# Editing a minibinder against pyridoxamine 5'-phosphate oxidase

The target is pyridoxamine 5'-phosphate oxidase.

Target sequence: MKDNEKKELILNFIKKHTLAVLSTISSKSKPEAAVIEFSEKNNLELIFDTFKNFRKYNNLKGNNNVAVVIGWDKNITTQYEGIAVEINNRELTEYQKIHITKLPNAEKFLHMAGIKFFKIIPKWIRYSNLNTNPWEIIELSF

Starting binder sequence: SEKFKKLLVRILKEKKVPEGAVKYAKEHSDEIEEVAKEALKGKDFEENKDKVFAVAAMYLFDEGVLGVKFLK

Folding the sequences together gives this model.
């Protein structure tokens, strides 16, 4: 399977989910995980928001390496590793529009002081569908 | 403050937040108040109860004690 075909398969799976588990690293080098509401760009970047001073925000300021799990039901999961980058530039409006298109309820937070938007830039993704024989295992490195 | 804590509990109960999450919010009301103060930029909490709820719900969701349906 070619890389663009792999990206399309993974993207279609990710589009069907609004929740993911995000793992971050604390200032004490300990992993911490929480559920996030997320959206995606066609290039497989992920988008989420949080308030500054929340646990994940503080972790990301010290270490931007993240792991994400998307999907855990029906014998299908996606493991996603990357870096989380706060969006502070002219791109912010574009990312916010994508995010609220998928997650309309996030619109109420857009203009609250203290809300911060992050993108996750993928470094490695593995999609695993165990419903077929042989298994459908799709892997991308970026 | 105690004033904010009482308001927070009332708002959460009005939205039918489960009792365990309300108790958790009471125990962490200072943290929630700090976020709400900044988010509302000094506007009156009583007049902006929907925004106070949105902040509190996001805090409780991030802490793992409230389901995502309350962010909708």
């Amino acid at each position: 399977m070619k890389d663009n075909e792999k990206k399309e398969l993974i993207l279609n799976f990710i589009k069907k989910h609004t929740l993911a588990v995000l793992s971050t690293i604390s200032s004490k080098s300990k992993p911490e995980a929480a559920v996030i509401e997320f959206s995606e760009k066609n290039n497989l970047e992920l988008i989420f928001d949080t308030f500054k001073n929340f646990r994940k925000y503080n972790n990301l300021k010290g270490n931007n390496n993240v792991a994400v799990v998307i999907g855990w039901d029906k014998n299908i999961t996606t493991q996603y590793e990357g870096i989380a980058v706060e969006i502070n530039n002219r791109e912010l409006t574009e990312y916010q529009k994508i995010h609220i298109t998928k997650l309309p309820n996030a619109e109420k937070f857009l203009h609250m002081a203290g809300i911060k938007f992050f993108k996750i830039i993928p470094k490695w993704i593995r999609y695993s569908n165990l419903n077929t024989n042989p298994w459908e295992i799709i892997e991308l490195s970026f | 403050s105690e004033k904010f804590k009482k308001l927070l509990v009332r708002i959460l109960k009005e939205k039918k937040v489960p009792e365990g999450a309300v108790k958790y919010a009471k125990e962490h009301s200072d943290e929630i108040e700090e976020v709400a103060k900044e988010a509302l930029k000094g506007k009156d909490f009583e007049e902006n109860k929907d925004k106070v709820f949105a902040v509190a719900a996001m805090y409780l969701f991030d802490e793992g004690v409230l389901g995502v349906k309350f962010l909708k």

All structures and outcomes here come from computational prediction rather than measurement, and real binding may differ.

## Alanine 39 to phenylalanine

What happens when phenylalanine replaces Ala39 in the binder's second helix?

Prediction: The candidate scores far below its parent, the best design so far, and is dropped. The ring touches target Met112, as alanine does, but binder Glu38 and Lys41 lose target Ala113, and binder Ala54 loses target Lys108. The extra bulk probably pushes the surfaces apart.

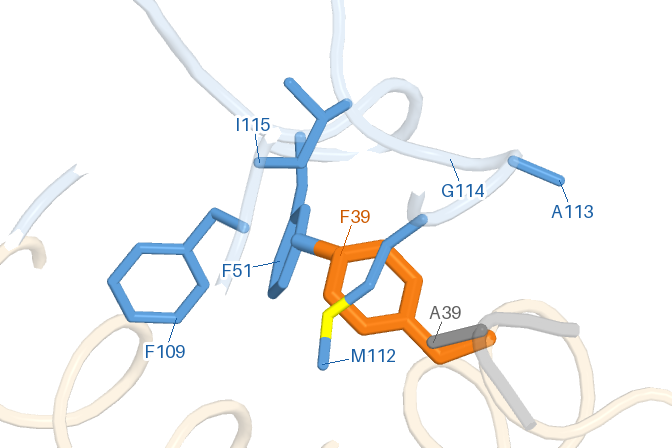
Alanine 39 to phenylalanine near target Phe51, Met112 and Ala113, with the old side chain gray, the new one orange and target residues blue. Here and below, any dashes link polar atoms that lie close in one sampled model; the text follows the consensus of the predictions, so the two can differ.

## Alanine 39 to leucine

How does leucine fare at the same position?

Prediction: This edit is expected to reduce affinity sharply and is discarded. The binder has no reliable modelled placement, so new contacts cannot be read. Even leucine may be too large beside target Met112.

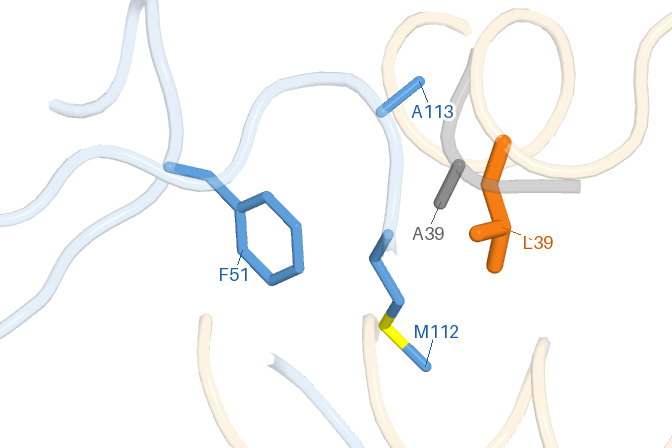
Alanine 39 to leucine, with target Phe51, Met112 and Ala113.

## Glutamate 38 to alanine, lysine 51 to leucine, glutamate 63 to methionine and leucine 71 to phenylalanine

What comes of editing the second helix, third helix and tail together?

Prediction: The set is predicted to be strongly deleterious, and the parent stays. In the parent, binder Glu38 and Glu63 form salt bridges with target Lys52 and Arg55, binder Lys51 touches target Met112, and the binder's Leu71 backbone hydrogen-bonds to target Lys108. The candidate's placement is uncertain. Removing the acids may be costly, but no single edit can be blamed.

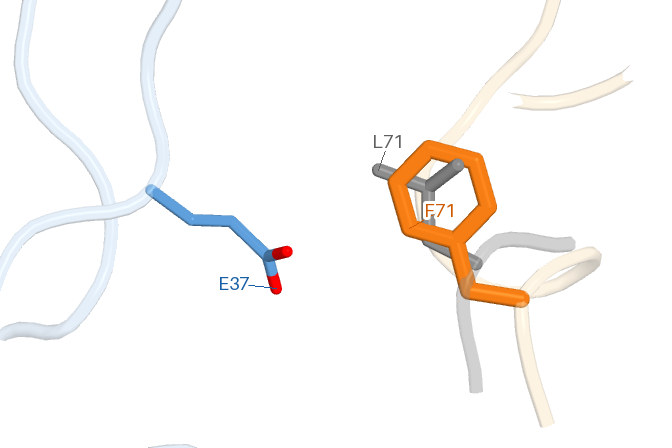
Leucine 71 to phenylalanine, with target Glu37.

## Alanine 54 to serine

Does a hydroxyl matter at this position in the binder's third helix?

Prediction: The edit is predicted to be neutral and is not kept. Alanine touches target Lys108 and Phe109, while serine retains only Phe109. A small polar group seems tolerated, though it finds no hydrogen-bond partner on the target.

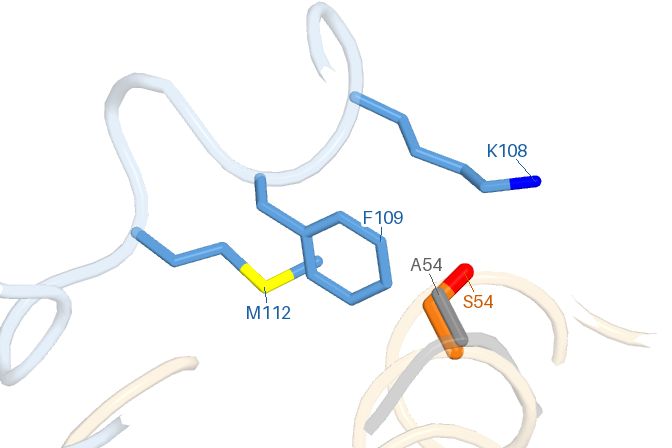
Alanine 54 to serine, with target Lys108, Phe109 and Met112.

## Glutamate 34 to alanine and tyrosine 59 to phenylalanine

What follows from removing a charge in the second helix and a hydroxyl in the third?

Prediction: The candidate scores about level with the parent, which stays. Binder position 34 has no lasting target contact either way. Binder Phe59 rests against target Phe54 just as tyrosine does, suggesting that the hydroxyl is dispensable.

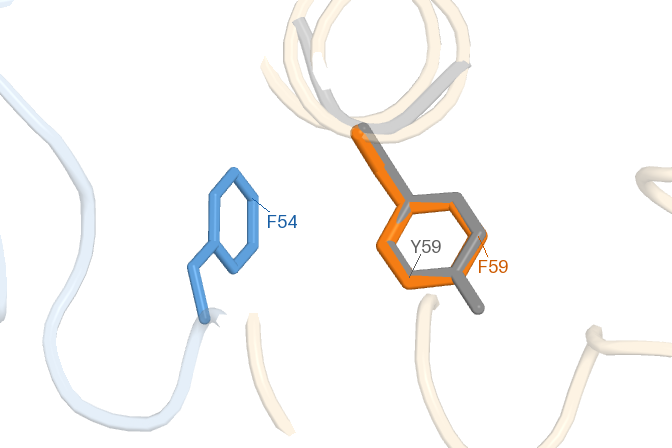
Tyrosine 59 to phenylalanine, with target Phe54.

## Lysine 72 to asparagine

How does asparagine do as the binder's last residue?

Prediction: Affinity is expected to change little, and the edit is set aside. Asparagine preserves lysine's contact with target Asn105 and adds a hydrogen bond to it. At a chain end, such a bond may merely replace one to water.

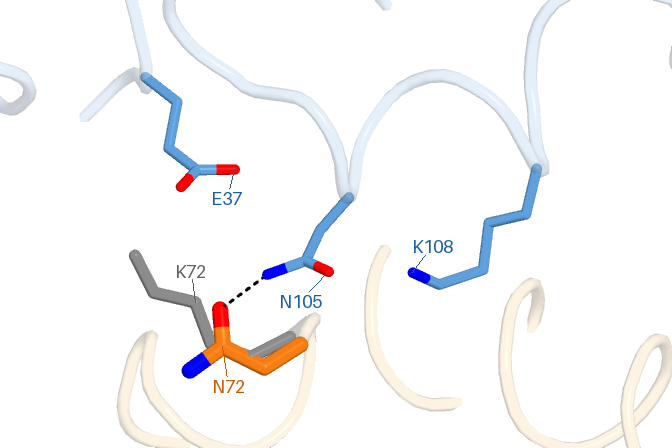
Lysine 72 to asparagine, with target Glu37, Asn105 and Lys108.

## Alanine 39 to tryptophan

What does tryptophan do at binder position 39?

Prediction: It is predicted to be strongly deleterious, so alanine remains. Tryptophan still touches target Met112, but binder Glu38, Lys51 and Ala54 lose target Ala113, Met112 and Lys108, respectively. Together with phenylalanine and leucine, this points to a site with very little room.

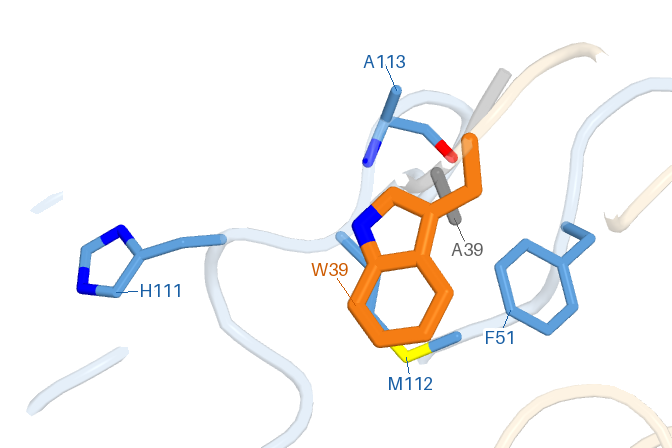
Alanine 39 to tryptophan, with target Phe51, His111, Met112 and Ala113.

## Phenylalanine 61 to methionine

How does a flexible side chain compare with a ring here in the third helix?

Prediction: The candidate scores below the parent and is dropped. Binder Phe61 lies against Val35 in a target strand, which methionine only grazes. Binder Met58 gains contact with target Phe54, but this apparently cannot replace the ring's broad, rigid surface.

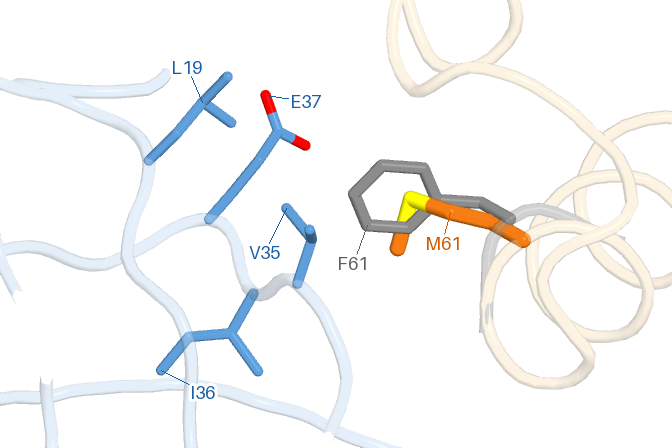
Phenylalanine 61 to methionine, with target Leu19, Val35, Ile36 and Glu37.

## Methionine 58 to alanine and aspartate 62 to serine

What happens when two side chains on one face of the third helix shrink?

Prediction: The pair is expected to enhance affinity, and this candidate becomes the parent. Binder Ala58 keeps methionine's contacts with target Phe51 and Phe109, gives up Asp49, Thr50 and Ile115, and gains Phe54. Binder Ser62 stays against target Phe54 and trades aspartate's salt bridge to target Lys56 for a hydrogen bond. Binder Val55 loses target Met112. Smaller residues may let the helix settle more comfortably, though the edits' contributions cannot be separated.

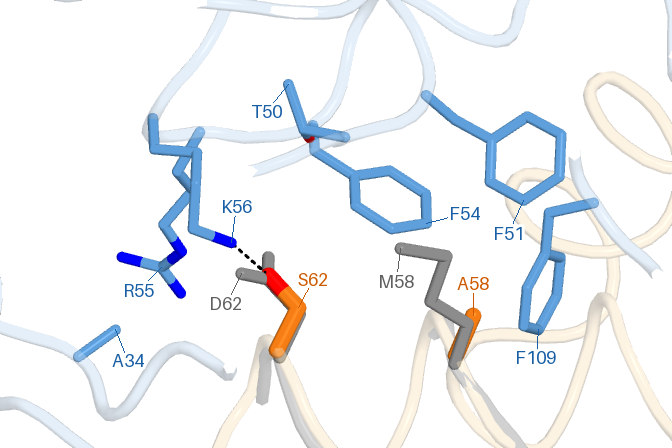
Methionine 58 to alanine and aspartate 62 to serine, with target Phe51, Phe54, Lys56 and Phe109.

## Alanine 58 to lysine

How does a long, positive side chain fare at binder position 58?

Prediction: The edit is predicted to be beneficial and is carried forward. Lysine loses alanine's contact with target Phe54, keeps Phe51 and Phe109, and forms a salt bridge with target Asp49. Binder Ala39 gains target Phe51, while binder Ala54 loses target Lys108. Lysine probably suits this site because its hydrocarbon stem lies along the rings while its tip meets an acid, a charge pairing unavailable to methionine or alanine.

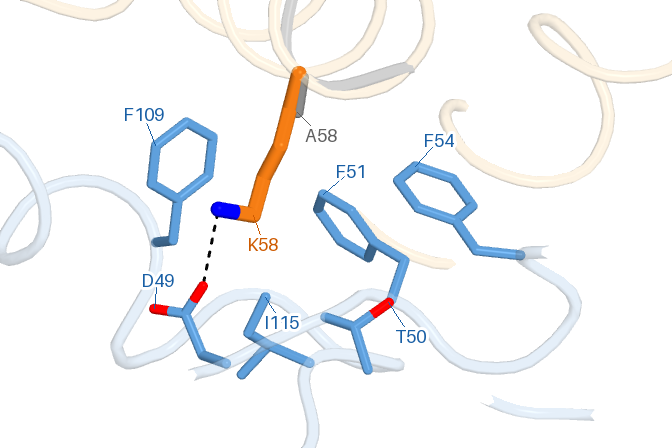
Alanine 58 to lysine, with target Asp49, Phe51, Phe54 and Phe109.

## Valine 35 to threonine and lysine 41 to glutamate

What comes of a hydroxyl in the second helix and a charge reversal in the following loop?

Prediction: The pair is predicted to be neutral and is not adopted. Binder Thr35 keeps valine's contact with target Phe51, loses Phe54 and hydrogen-bonds to Asn53. Binder position 41 touches target Ala113 with either charge. The binder's Glu31 backbone and Glu38 gain target Asn53 and Gly114, respectively, but binder Ala39 loses target Phe51 and binder Ser62 loses its bond to target Lys56. Gains and losses seem to cancel.

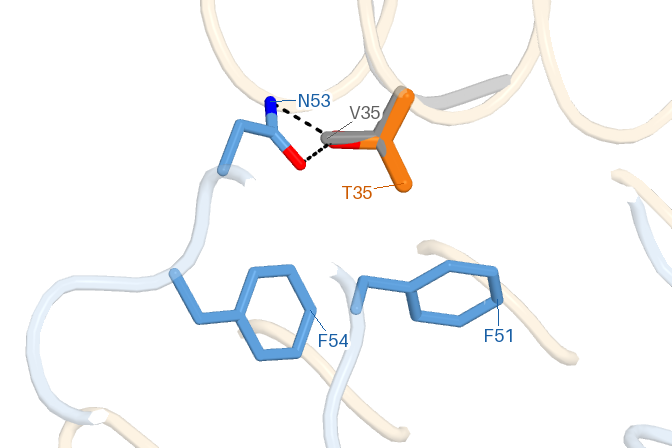
Valine 35 to threonine, with target Phe51, Asn53 and Phe54.

## Glutamate 38 to aspartate and lysine 72 to leucine

How does the binder respond to a shorter acid and a hydrophobic last residue?

Prediction: Affinity is expected to fall, so the parent stays. Binder Asp38 retains the salt bridge to target Lys52 and the contact with Ala113, and binder Leu72 still touches target Asn105. These unchanged contacts do not explain the decline.

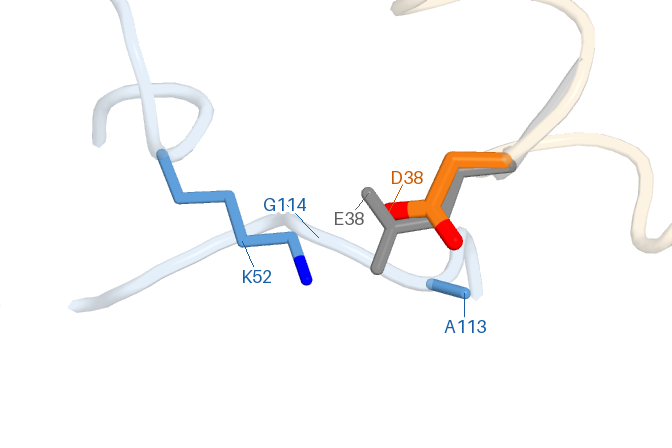
Glutamate 38 to aspartate, with target Lys52, Ala113 and Gly114.

## Arginine 10 to lysine

Does exchanging positive residues in the binder's first helix matter?

Prediction: The candidate scores much like the parent and is not kept. Neither residue makes lasting contact with the target, and the charge is conserved. Binder Ala39 loses target Phe51 at no evident cost.

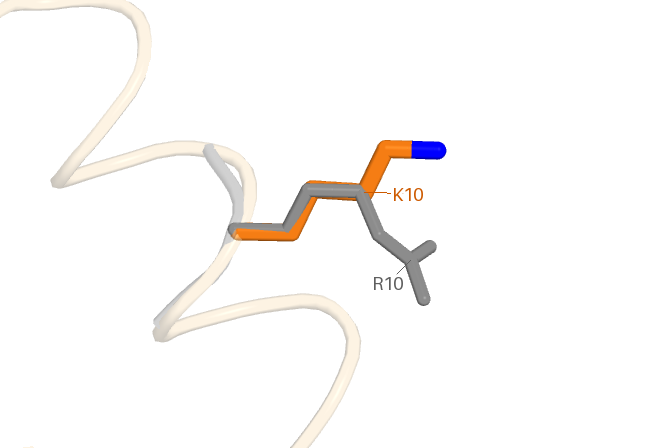
Arginine 10 to lysine, with no target residue near enough to be drawn.

## Glutamate 34 to proline, lysine 58 to arginine, tyrosine 59 to glycine and leucine 71 to isoleucine

What results from these edits across two helices and the tail?

Prediction: The candidate scores far below the parent and is discarded. No dependable binding position emerges. Proline and glycine both tend to destabilize helices, and glycine removes the ring that meets target Phe54. The binder's Lys58 bridge to target Asp49 and Leu71 backbone bonds to target Asn105 and Lys108 may also be disturbed, but no edit can be judged individually.

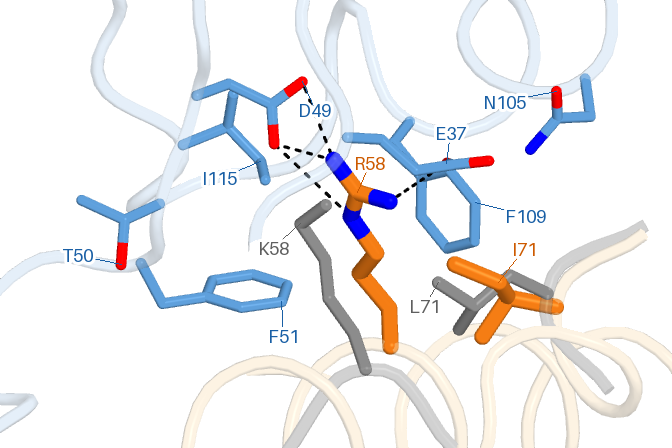
Lysine 58 to arginine and leucine 71 to isoleucine, with target Glu37, Asp49, Phe51, Asn105 and Phe109.

## Lysine 26 to glutamate and valine 35 to threonine

How does threonine fare alongside a charge reversal earlier in the second helix?

Prediction: Little change in affinity is expected, and the parent remains. Binder position 26 has no stable target contact in either form. Binder Thr35 again keeps target Phe51 and trades Phe54 for a hydrogen bond to Asn53. Binder Ala39 again loses target Phe51, and binder Ser62 its bond to target Lys56, suggesting another even exchange.

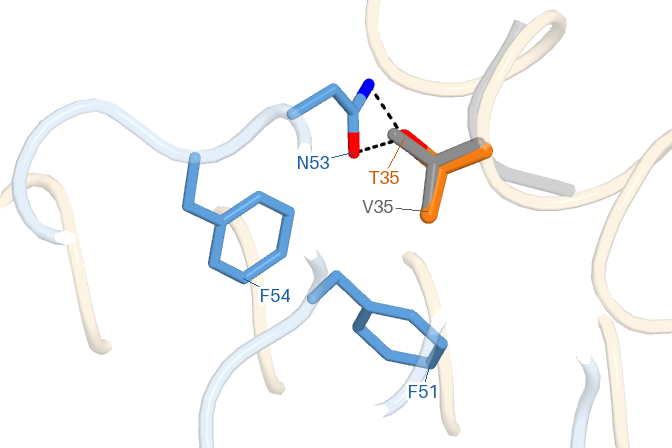
Valine 35 to threonine, with target Phe51, Asn53 and Phe54.

## Serine 62 to tyrosine

What does an aromatic ring do at binder position 62?

Prediction: It is expected to reduce affinity greatly and is rejected. Tyrosine touches target Ile36, Thr50, Phe54 and Lys56 and hydrogen-bonds to the target's Asp49 backbone. However, serine's bond to Lys56 disappears, and binder Ala39 loses target Phe51. The added contacts may reflect crowding in a space suited to a small residue.

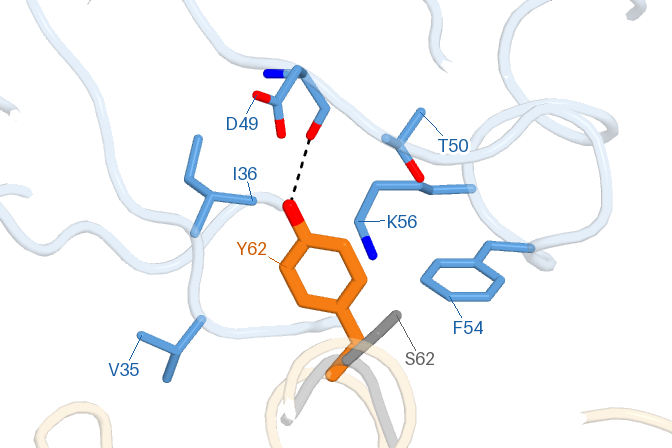
Serine 62 to tyrosine, with target Ile36, Asp49, Thr50, Phe54 and Lys56.

## Valine 35 to threonine, alanine 54 to leucine, tyrosine 59 to phenylalanine and lysine 69 to glutamate

What happens when these helix edits accompany a charge reversal in the tail?

Prediction: The candidate scores above the parent, and all its edits are kept. Binder Leu54 extends alanine's contact with target Phe109 to Lys108 and Met112. Binder Thr35 touches target Phe51 and bonds to Asn53, binder Phe59 stays against target Phe54, and binder position 69 still lacks a lasting target contact.

Elsewhere, binder Lys58 gains target Ile115, and binder Phe61 gains target Leu19 and Glu37. Binder Ala39 loses target Phe51, and the binder's Leu71 backbone loses its bonds to target Asn105 and Lys108. Since Thr35 and Phe59 appear in neutral candidates, Leu54 is a plausible contributor, but it is never tested alone.

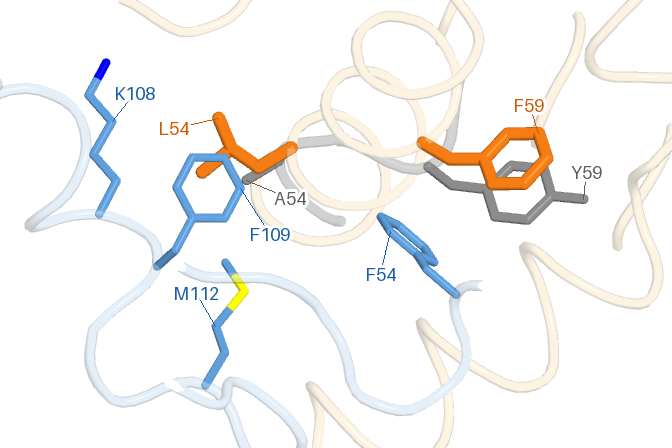
Alanine 54 to leucine and tyrosine 59 to phenylalanine, with target Phe54, Lys108, Phe109 and Met112.

## The resulting design

This last candidate is the best overall, scoring far above the start with a confidently predicted interface. It carries Thr35, Leu54, Lys58, Phe59, Ser62 and Glu69.

Final binder sequence: SEKFKKLLVRILKEKKVPEGAVKYAKEHSDEIEETAKEALKGKDFEENKDKVFLVAAKFLFSEGVLGVEFLK

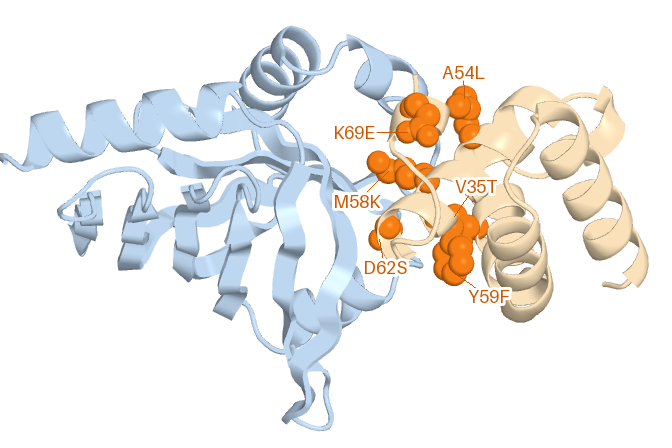
The whole final complex, with the target pale blue, the binder pale orange and side chains that differ from the start as orange spheres.

## What the predictions favor

The binder's second and third helices carry most of the modelled interface. The predictions favor lysine at binder position 58, lying along target Phe51 and Phe109 and pairing with Asp49. They also favor a ring at binder position 61 against target Val35, alanine at 39 beside target Met112, and a small polar residue at 62, whose serine bonds to target Lys56 and, through its backbone, to target Val35.

Leucine at binder position 54 appears to suit the target's Lys108, Phe109 and Met112 patch, although the evidence comes from combined edits. Either tyrosine or phenylalanine serves at binder position 59 against target Phe54, and either valine or threonine at 35 against target Phe51. Binder Glu38 and Glu63 complement target Lys52 and Arg55 and seem worth retaining, though neither is edited alone.

The predictions argue against bulk at binder positions 39 and 62, methionine at 61 and, less certainly, proline or glycine within the helices. Extra contacts or hydrogen bonds do not by themselves raise predicted affinity, and side chains appear to need both the right chemistry and room to fit.